# Editing an antibody against a KTSC domain-containing protein

The target is a KTSC domain-containing protein from Pseudomonadota.

Target sequence: MDRQSVVSSNLAEVGYDPNLETLEVQFKSGGIYQYFNVPAFMYERLMSADSLGRFFNTEIKGHYPEAKV

Starting antibody Fv, numbered sequentially along each chain: VH: EVQLQQSGAELVKPGASVKLSCTASGFTVTNYLIHWVKQRPEQGLEWIGRILSKLGLKKYDPKFQGKATITADTSSNSAYLQLSSLTSEDTAVYYCSRQKSFSSLAYWGQGTLVTVSA VL: DIQMTQSPSSLSASLGGKVTITCKASQDVGTYLAWYQHKPGKGPRLLIHYASNLAPGIPSRFSGSGSGRDYSFSISNLEPEDIATYYCLQDTDIYTFGGGTKLEIK

Predicted starting complex, target first:
């Protein structure tokens, strides 16, 4: 999935496919994970958050099915 | 300090267009969700739409499709609301707002009165 | 479209009293529900976000509760500054305000 770099202490890159409702995250630790059934408005909030890492950990991690890529 | 400063009142004729501005201080406007809200005294508050310019994303209430166009511009650090084909129903105060990270419209401009008069 | 039914449309209460306003959503909006105060000549003011979280700088006499489709907002120890119109907002995808509640204090 195409990703873009982000400013975050924990996240390196983020991509989103609105047709699959799938968020893909590359962590600065190196891991790449996909999160499924993520609504587009949640992606919008993530990408406009004051802290992407904090938003991710609070609102996305553990709230959606995930798989390591 | 986060602030939104809106343009001055507009008196316009039916059928014309108007473009309202909302200038951000203390943040880069294109990095955040910017919303527009319409307020008529008898009708209450109505959400018009939002923009996240850095991702090229816009969303409108269907009632405002074709009526409203939301844009943003980094060089002026401003968001804009354009209203087309003005009628008396468009006479209102228009607010811009910035969304804060977890929920709702936390920062607001002072509002711009648009009066549509023949 | 998610519709928000806010009740009552107006109310009058005494200083020092308590009022409660309700909003009902046409479908489940979870905790994506906020409450606003609006006074003439000023922009709306966020009071409650995420259904029950007090916004920064808002006194604890304001409170919100609810989830799913049914939401309540209360103001206790009413003060003259509380004369305003109050709105709920569901803030999922297409945002929808409730119809508003005019509060008068006598």
């Amino acid at each position: 999935m195409d990703r873009q770099s982000v400013v975050s202490s924990n996240l390196a890159e983020v991509g989103y496919d609105p047709n699959l409702e799938t968020l893909e995250v590359q962590f600065k630790s190196g891991g790449i994970y996909q999160y499924f059934n993520v609504p587009a408005f949640m992606y919008e909030r993530l990408m406009s958050a004051d802290s992407l890492g904090r938003f991710f950990n609070t609102e996305i991690k553990g709230h959606y099915p995930e798989a390591k890529v | 300090e986060v602030q939104l400063q809106q343009s001055g009142a507009e008196l316009v004729k039916p059928g014309a267009s108007v473009k309202l501005s909302c200038t951000a201080s203390g943040f880069t406007v294109t990095n955040y969700l910017i919303h527009w809200v319409k307020q008529r005294p008898e009708q209450g508050l109505e959400w018009i739409g939002r923009i996240l310019s850095k991702l090229g994303l816009k969303k409108y209430d269907p009632k405002f499709q074709g009526k409203a166009t939301i844009t943003a511009d980094t060089s002026s650090n401003s968001a804009y609301l354009q209203l087309s084909s003005l009628t008396s129903e468009d006479t209102a105060v228009y607010y811009c707002s910035r969304q804060k990270s977890f929920s709702s419209l936390a920062y607001w401009g002072q509002g711009t009165l648009v009066t549509v008069s023949a | 479209d998610i519709q928000m039914t806010q009740s009552p449309s107006s109310l009058s209460a005494s200083l020092g009293g308590k009022v409660t306003i309700t909003c009902k959503a046409s479908q489940d909006v979870g905790t994506y529900l906020a409450w606003y105060q609006h006074k003439p000549g000023k922009g709306p003011r966020l009071l409650i976000h995420y259904a029950s979280n007090l916004a920064p700088g808002i006194p604890s006499r304001f409170s919100g509760s609810g989830s799913g489709r049914d939401y309540s907002f209360s103001i206790s120890n009413l003060e003259p500054e509380d004369i305003a119109t109050y709105y709920c907002l569901q803030d999922t995808d297409i945002y929808t305000f409730g119809g508003g509640t005019k509060l008068e204090i006598k």

Every structure and outcome here comes from computer prediction, with no laboratory measurement behind it.

## 1. Light D91S and light T92I

Problem: Is predicted binding gained or reduced with light D91S and light T92I?

Solution: Reduced, and sharply. In the starting design, both CDR-L3 residues hydrogen-bond to target R45 through their backbones, and light T92 also rests against target F41. The variant cannot be placed reliably on the target. Removing a negative charge near an arginine could matter, as could a bulkier side chain beside F41, but the pair does not separate these effects. The starting sequence remains the working design.

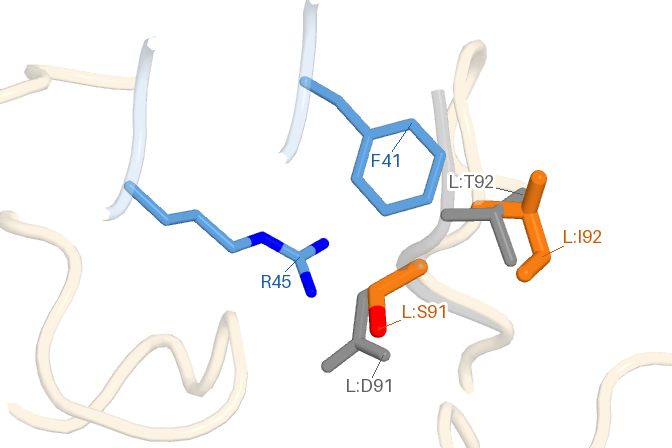
Light D91S and T92I laid onto the earlier pose near target F41 and R45, with old side chains gray, new ones orange and target residues blue. Throughout, dashed lines are the polar contacts of just the one model drawn; the discussion ignores those that don't recur across predictions.

## 2. Heavy S101A and heavy F102L

Problem: In which direction do heavy S101A and heavy F102L push predicted binding?

Solution: Upward. In CDR-H3, heavy S101 touches target A49, whereas alanine also reaches target R45 and F55. Heavy F102 lies across target R54, F55, T58 and E59, and the smaller leucine keeps F55 and E59. Shedding a hydroxyl may suit the nonpolar surface around A49 and F55, though neither edit can take the credit alone. Both enter the working design.

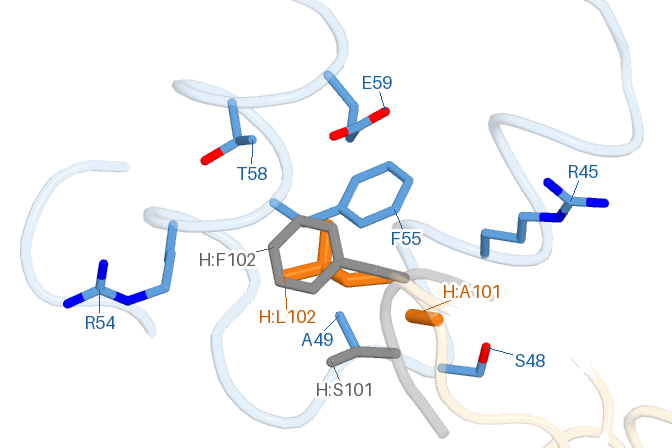
Heavy S101A and F102L with target R45, A49, F55 and E59 and their neighbors.

## 3. Heavy L33R

Problem: Pick the right word for the heavy L33R variant's predicted binding: stronger or weaker?

Solution: Much weaker. Heavy L33, in CDR-H1, nestles against target E44 and R45. With arginine there, no dependable complex emerges. E44 might look like a partner, but it already pairs with heavy R50, and a long positive side chain would probably crowd and repel R45. Leucine stays.

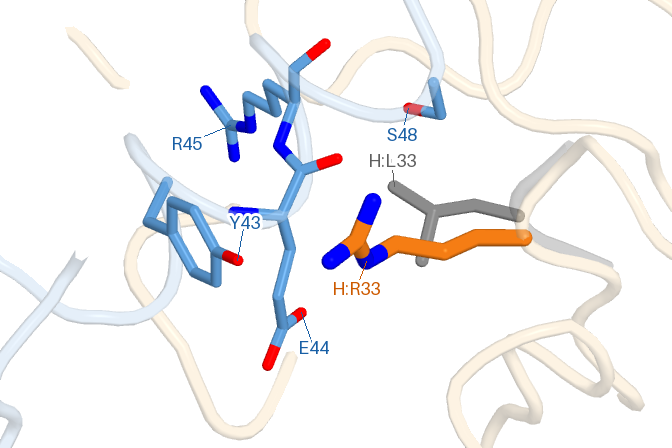
Heavy L33R laid onto the earlier pose, near target Y43, E44, R45 and S48.

## 4. Heavy V29L

Problem: Is predicted binding gained or reduced with heavy V29L?

Solution: Neither; it's about the same. This CDR-H1 position makes no lasting contact with the target as valine or leucine. Elsewhere, heavy K100 gains a salt bridge to target D50 and heavy A101 a backbone hydrogen bond to target S48, while heavy L33 and L52 lose some packing. These shifts may cancel out. The edit is not kept.

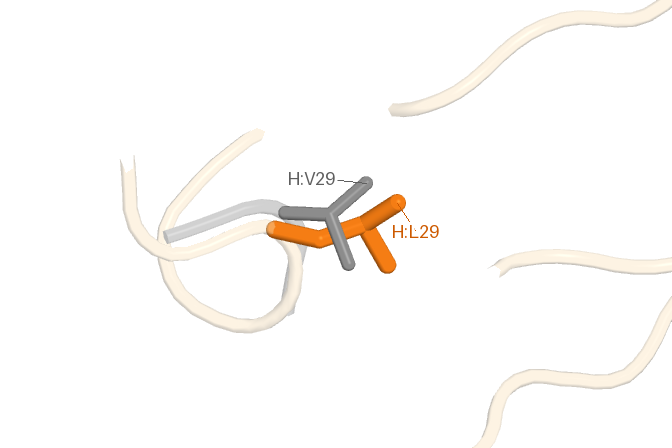
Heavy V29L, with no target residue close enough to draw.

## 5. Heavy Y32H

Problem: In which direction does heavy Y32H push predicted binding?

Solution: Nowhere; it roughly stays put. Heavy Y32, in CDR-H1, hydrogen-bonds to D50 in a target loop. The shorter histidine bonds to the backbone of target S48 instead, so one polar ring seems able to stand in for another by changing partners. The working design keeps tyrosine.

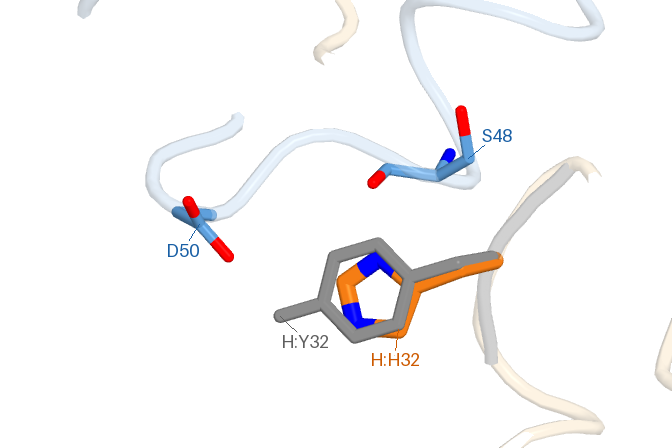
Heavy Y32H beside target S48 and D50.

## 6. Heavy R50D

Problem: Is the heavy R50D variant's predicted binding stronger or weaker?

Solution: Far weaker. Heavy R50, in CDR-H2, forms a salt bridge with target E44. Aspartate replaces that attraction with two negative charges close together, the likely cause of the drop. New salt bridges, from heavy K59 to E44 and light D91 to target R45, do not rescue the variant, and heavy L33 and A101 lose touch with R45. Arginine stays.

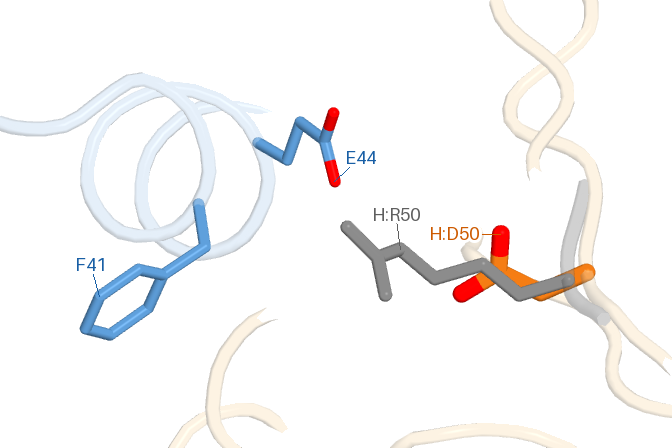
Heavy R50D with target F41 and E44.

## 7. Heavy Y32R and heavy L102K

Problem: Is predicted binding gained or reduced with heavy Y32R and heavy L102K?

Solution: Greatly reduced. Heavy Y32's bond to target D50 and heavy L102's packing against target F55 and E59 give way to a complex too uncertain to interpret. Both new positive charges have an acidic neighbor on the target, yet that is not enough. Lysine may be a poor cover for F55's ring, although the arginine could also be responsible. Neither edit is kept.

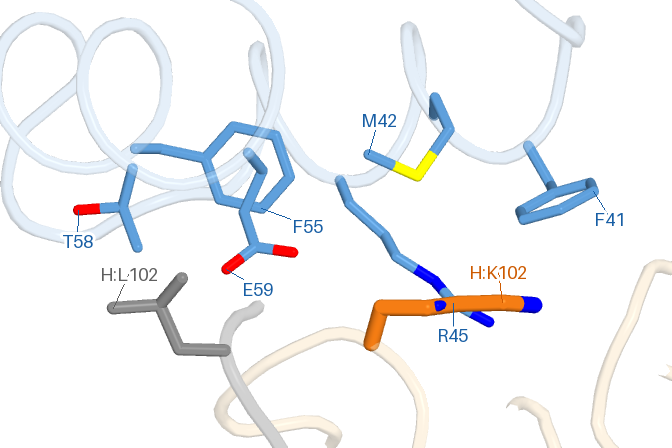
Heavy L102K laid onto the earlier pose, near target F55, T58 and E59 among others.

## 8. Heavy L52Y and light T92W

Problem: In which direction do heavy L52Y and light T92W push predicted binding?

Solution: Steeply downward. In CDR-H2, heavy L52 touches target E44 and S48, while tyrosine touches Y43 and E44. Light W92 meets target F41, as threonine does. Around them, hydrogen bonds from heavy Y32 to target D50 and heavy K54 to the target M47 backbone disappear. New contacts, including heavy K100 with D50 and light Y32 with target E59, fail to compensate. One or both large rings may disturb the fit, and both edits are dropped.

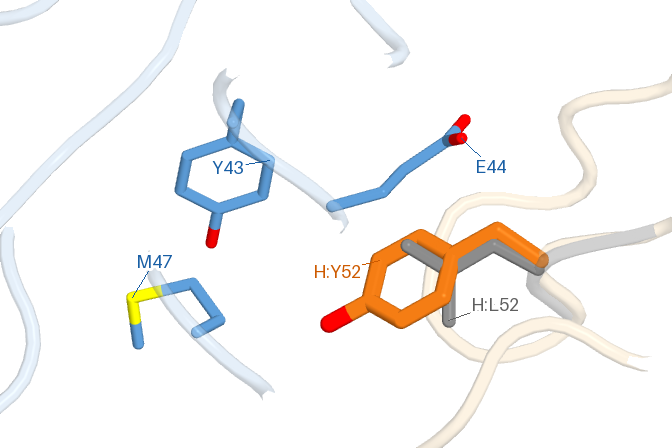
Heavy L52Y near target Y43, E44 and M47, with the old binder laid onto the new pose.

## 9. Heavy K100D

Problem: Pick the right word for the heavy K100D variant's predicted binding: stronger or weaker?

Solution: Stronger. Neither lysine nor aspartate at this CDR-H3 position holds a consistent contact with the target, so the contacts do not explain the gain. An effect on loop shape or overall charge is possible. Heavy K100D joins the working design.

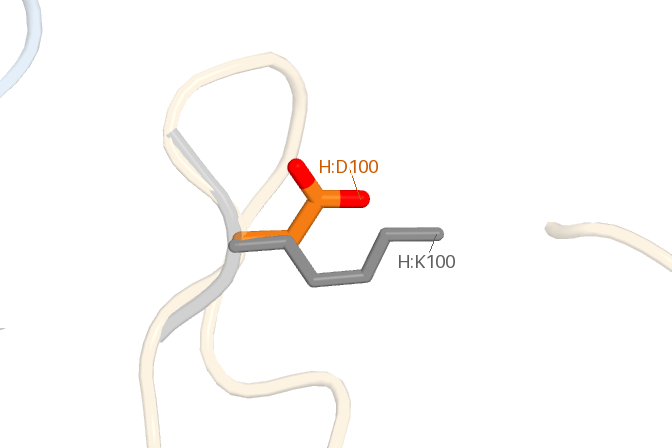
Heavy K100D, with no target residue near enough to show.

## 10. Heavy L52S

Problem: Is predicted binding gained or reduced with heavy L52S?

Solution: Reduced. Heavy L52 sits against target E44 and S48, and the small, polar serine loses both. Heavy L55 picks up contact with E44, but light D93 also ends up near that residue, bringing like charges together. Leucine probably fills space that serine leaves open, and it stays.

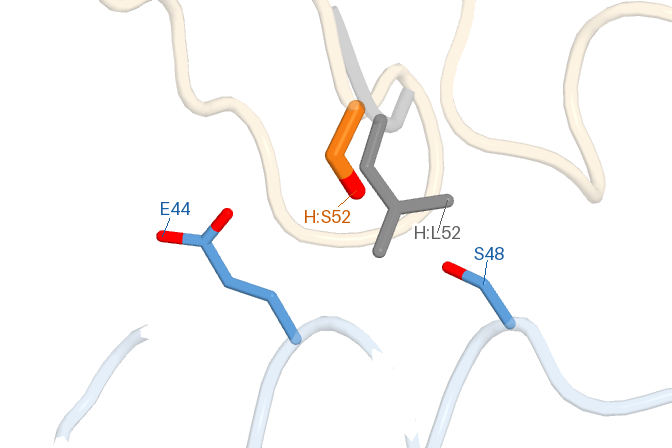
Heavy L52S next to target E44 and S48.

## 11. Light D91E

Problem: In which direction does light D91E push predicted binding?

Solution: Nowhere to speak of. Glutamate preserves both the negative charge and the backbone hydrogen bond to target R45, and its extra length appears to be tolerated. The working design keeps aspartate.

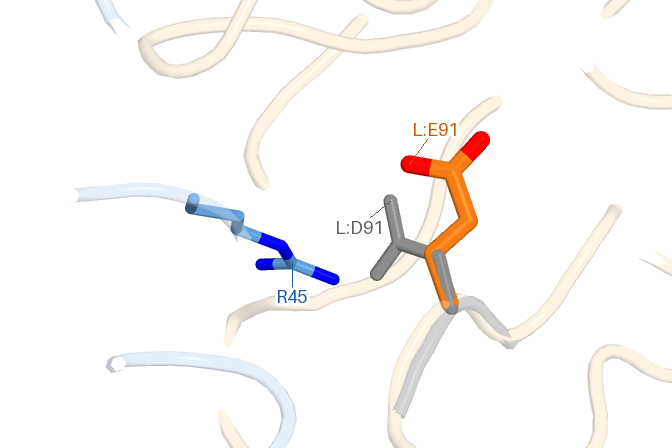
Light D91E beside target R45.

## 12. Light Y32I

Problem: Is the light Y32I variant's predicted binding stronger or weaker?

Solution: Weaker by a wide margin. Light Y32, in CDR-L1, lays its ring against F41 and M42 on a target helix. With isoleucine, the antibody finds no convincing position. A short, branched side chain is hydrophobic but probably cannot cover this patch as a flat ring does. Tyrosine stays.

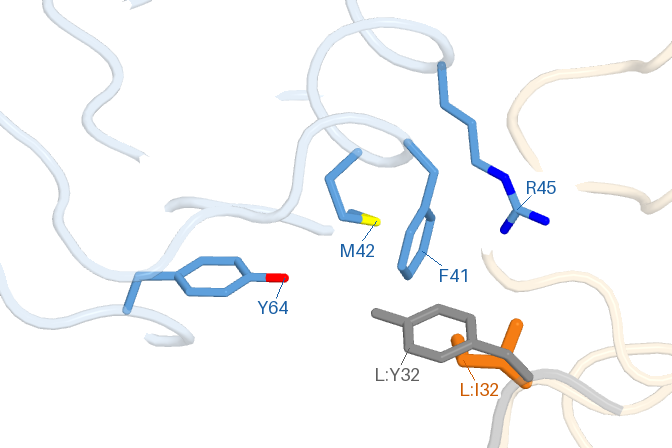
Light Y32I with target F41, M42, R45 and Y64.

## 13. Heavy A101V

Problem: Is predicted binding gained or reduced with heavy A101V?

Solution: Heavily reduced. Valine touches the same target residues as alanine, R45, A49 and F55, so the contacts alone do not account for the loss. The space may be too tight for a branched side chain. Alanine stays.

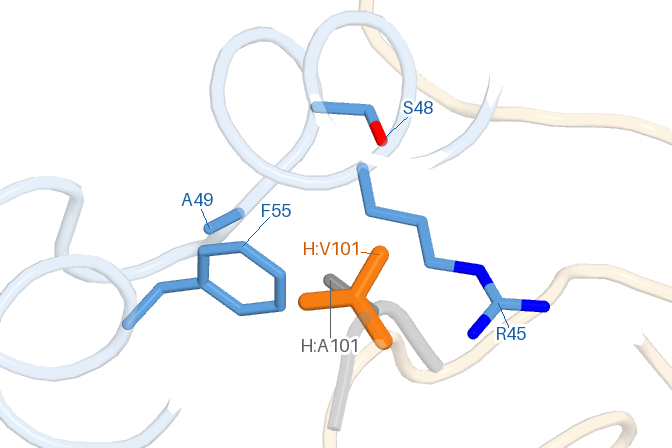
Heavy A101V among target R45, S48, A49 and F55.

## 14. Light D91S

Problem: In which direction does light D91S, on its own, push predicted binding?

Solution: Far downward. Light D91's backbone bonds to target R45, and with serine the complex is no longer modelled with confidence. Serine could offer the same backbone bond, and glutamate is tolerated, so the negative charge near R45 is probably what matters. This edit could be enough to explain variant 1, leaving light T92I's own effect unknown. Aspartate stays.

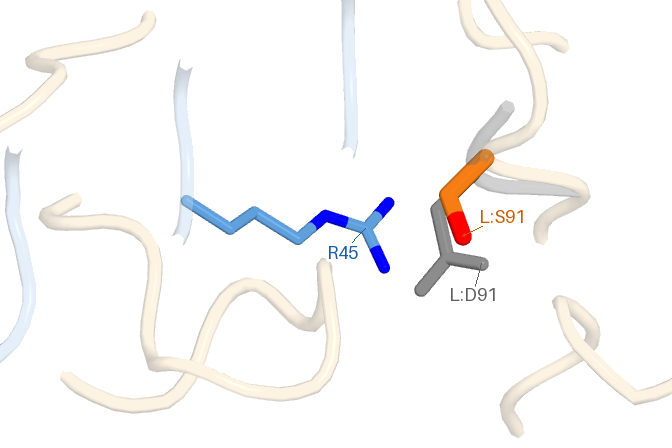
Light D91S laid onto the earlier pose, beside target R45.

## 15. Heavy Q99K

Problem: Pick the right word for the heavy Q99K variant's predicted binding: stronger or weaker?

Solution: Much weaker. Heavy Q99, in CDR-H3, only grazes target R45. Lysine makes no persistent contact, and the antibody sits differently on the target. Repulsion from R45 is a plausible cause, echoing heavy L33R. The edit is discarded.

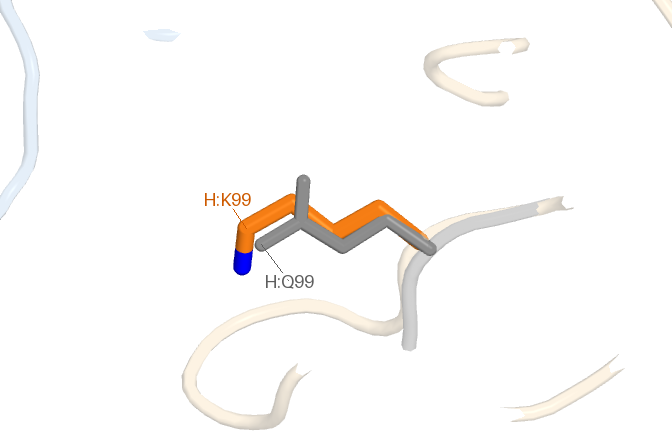
Heavy Q99K, with the old binder laid onto the new pose and no target residue close enough to draw.

## 16. Heavy Q99L

Problem: Is predicted binding gained or reduced with heavy Q99L?

Solution: Gained. Leucine turns glutamine's glancing contact into packing against target R45. Around it, the backbones of heavy A101 and S103 now hydrogen-bond to R45, and light Y32 leans against it too. Heavy L33 and light Y95 let go of R45, and heavy L52 of target E44. Leucine likely suits the arginine's hydrocarbon stem while leaving its charged tip to polar partners. The working design takes the edit.

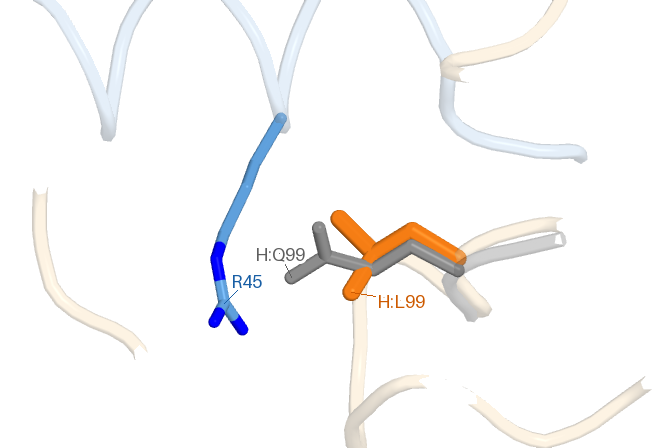
Heavy Q99L beside target R45.

## 17. Heavy A101V

Problem: With heavy L99 in place, in which direction does heavy A101V push predicted binding?

Solution: Sharply downward again. Valine keeps alanine's packing partners and adds target S48, but the backbone hydrogen bonds from heavy 101 and S103 to target R45 vanish. Heavy L102 also leaves target T58, and heavy Y32 leaves S48. The contacts given up in variant 16 return without making up the loss. Extra bulk probably pushes the loop out of place, so alanine stays.

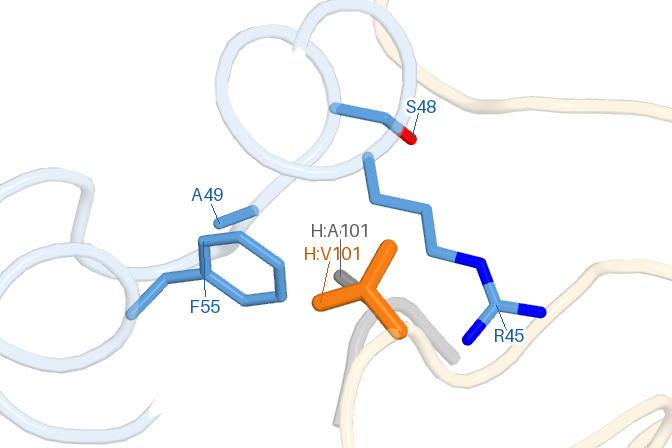
Heavy A101V in the heavy L99 design, among target R45, S48, A49 and F55.

## The final design

The best design is variant 16, carrying heavy Q99L, K100D, S101A and F102L, all in CDR-H3. Its interface is confidently modelled, and its predicted binding is far better than the starting design's.

Final sequence: VH: EVQLQQSGAELVKPGASVKLSCTASGFTVTNYLIHWVKQRPEQGLEWIGRILSKLGLKKYDPKFQGKATITADTSSNSAYLQLSSLTSEDTAVYYCSRLDALSSLAYWGQGTLVTVSA VL: DIQMTQSPSSLSASLGGKVTITCKASQDVGTYLAWYQHKPGKGPRLLIHYASNLAPGIPSRFSGSGSGRDYSFSISNLEPEDIATYYCLQDTDIYTFGGGTKLEIK

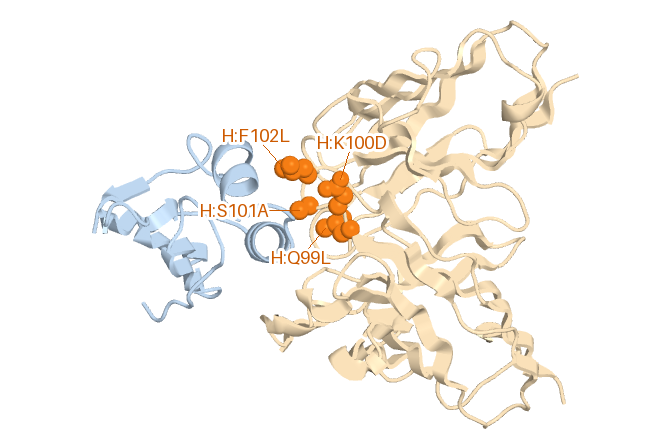
The whole final complex, with the target pale blue, the binder pale orange and side chains that differ from the start as orange spheres.

## What this target wants

The predictions favor a binder that surrounds target R45. That means leucine at heavy 99, backbone hydrogen bonds from heavy 101 and 103, and an acid at light 91, where aspartate ends up forming a salt bridge. Positive charges at heavy 33 or 99 and serine at light 91 are best avoided.

The nonpolar patches favor a close fit. Target F41 and M42 suit the ring of light Y32, while A49 and F55 suit a small residue at heavy 101, alanine rather than valine, with heavy L102 alongside. Leucine at heavy 52, against target S48, does better than serine.

The acidic sites favor specific partners: heavy R50 for target E44, where a charge reversal is costly, and a hydrogen-bonding ring at heavy 32 near target D50. Heavy R98 with D50, light Y50 with target E59, and heavy K54 and L55 with target M47 also hold the modelled interface, though none is tested by an edit. Aspartate is favored over lysine at heavy 100, for reasons the contacts leave open.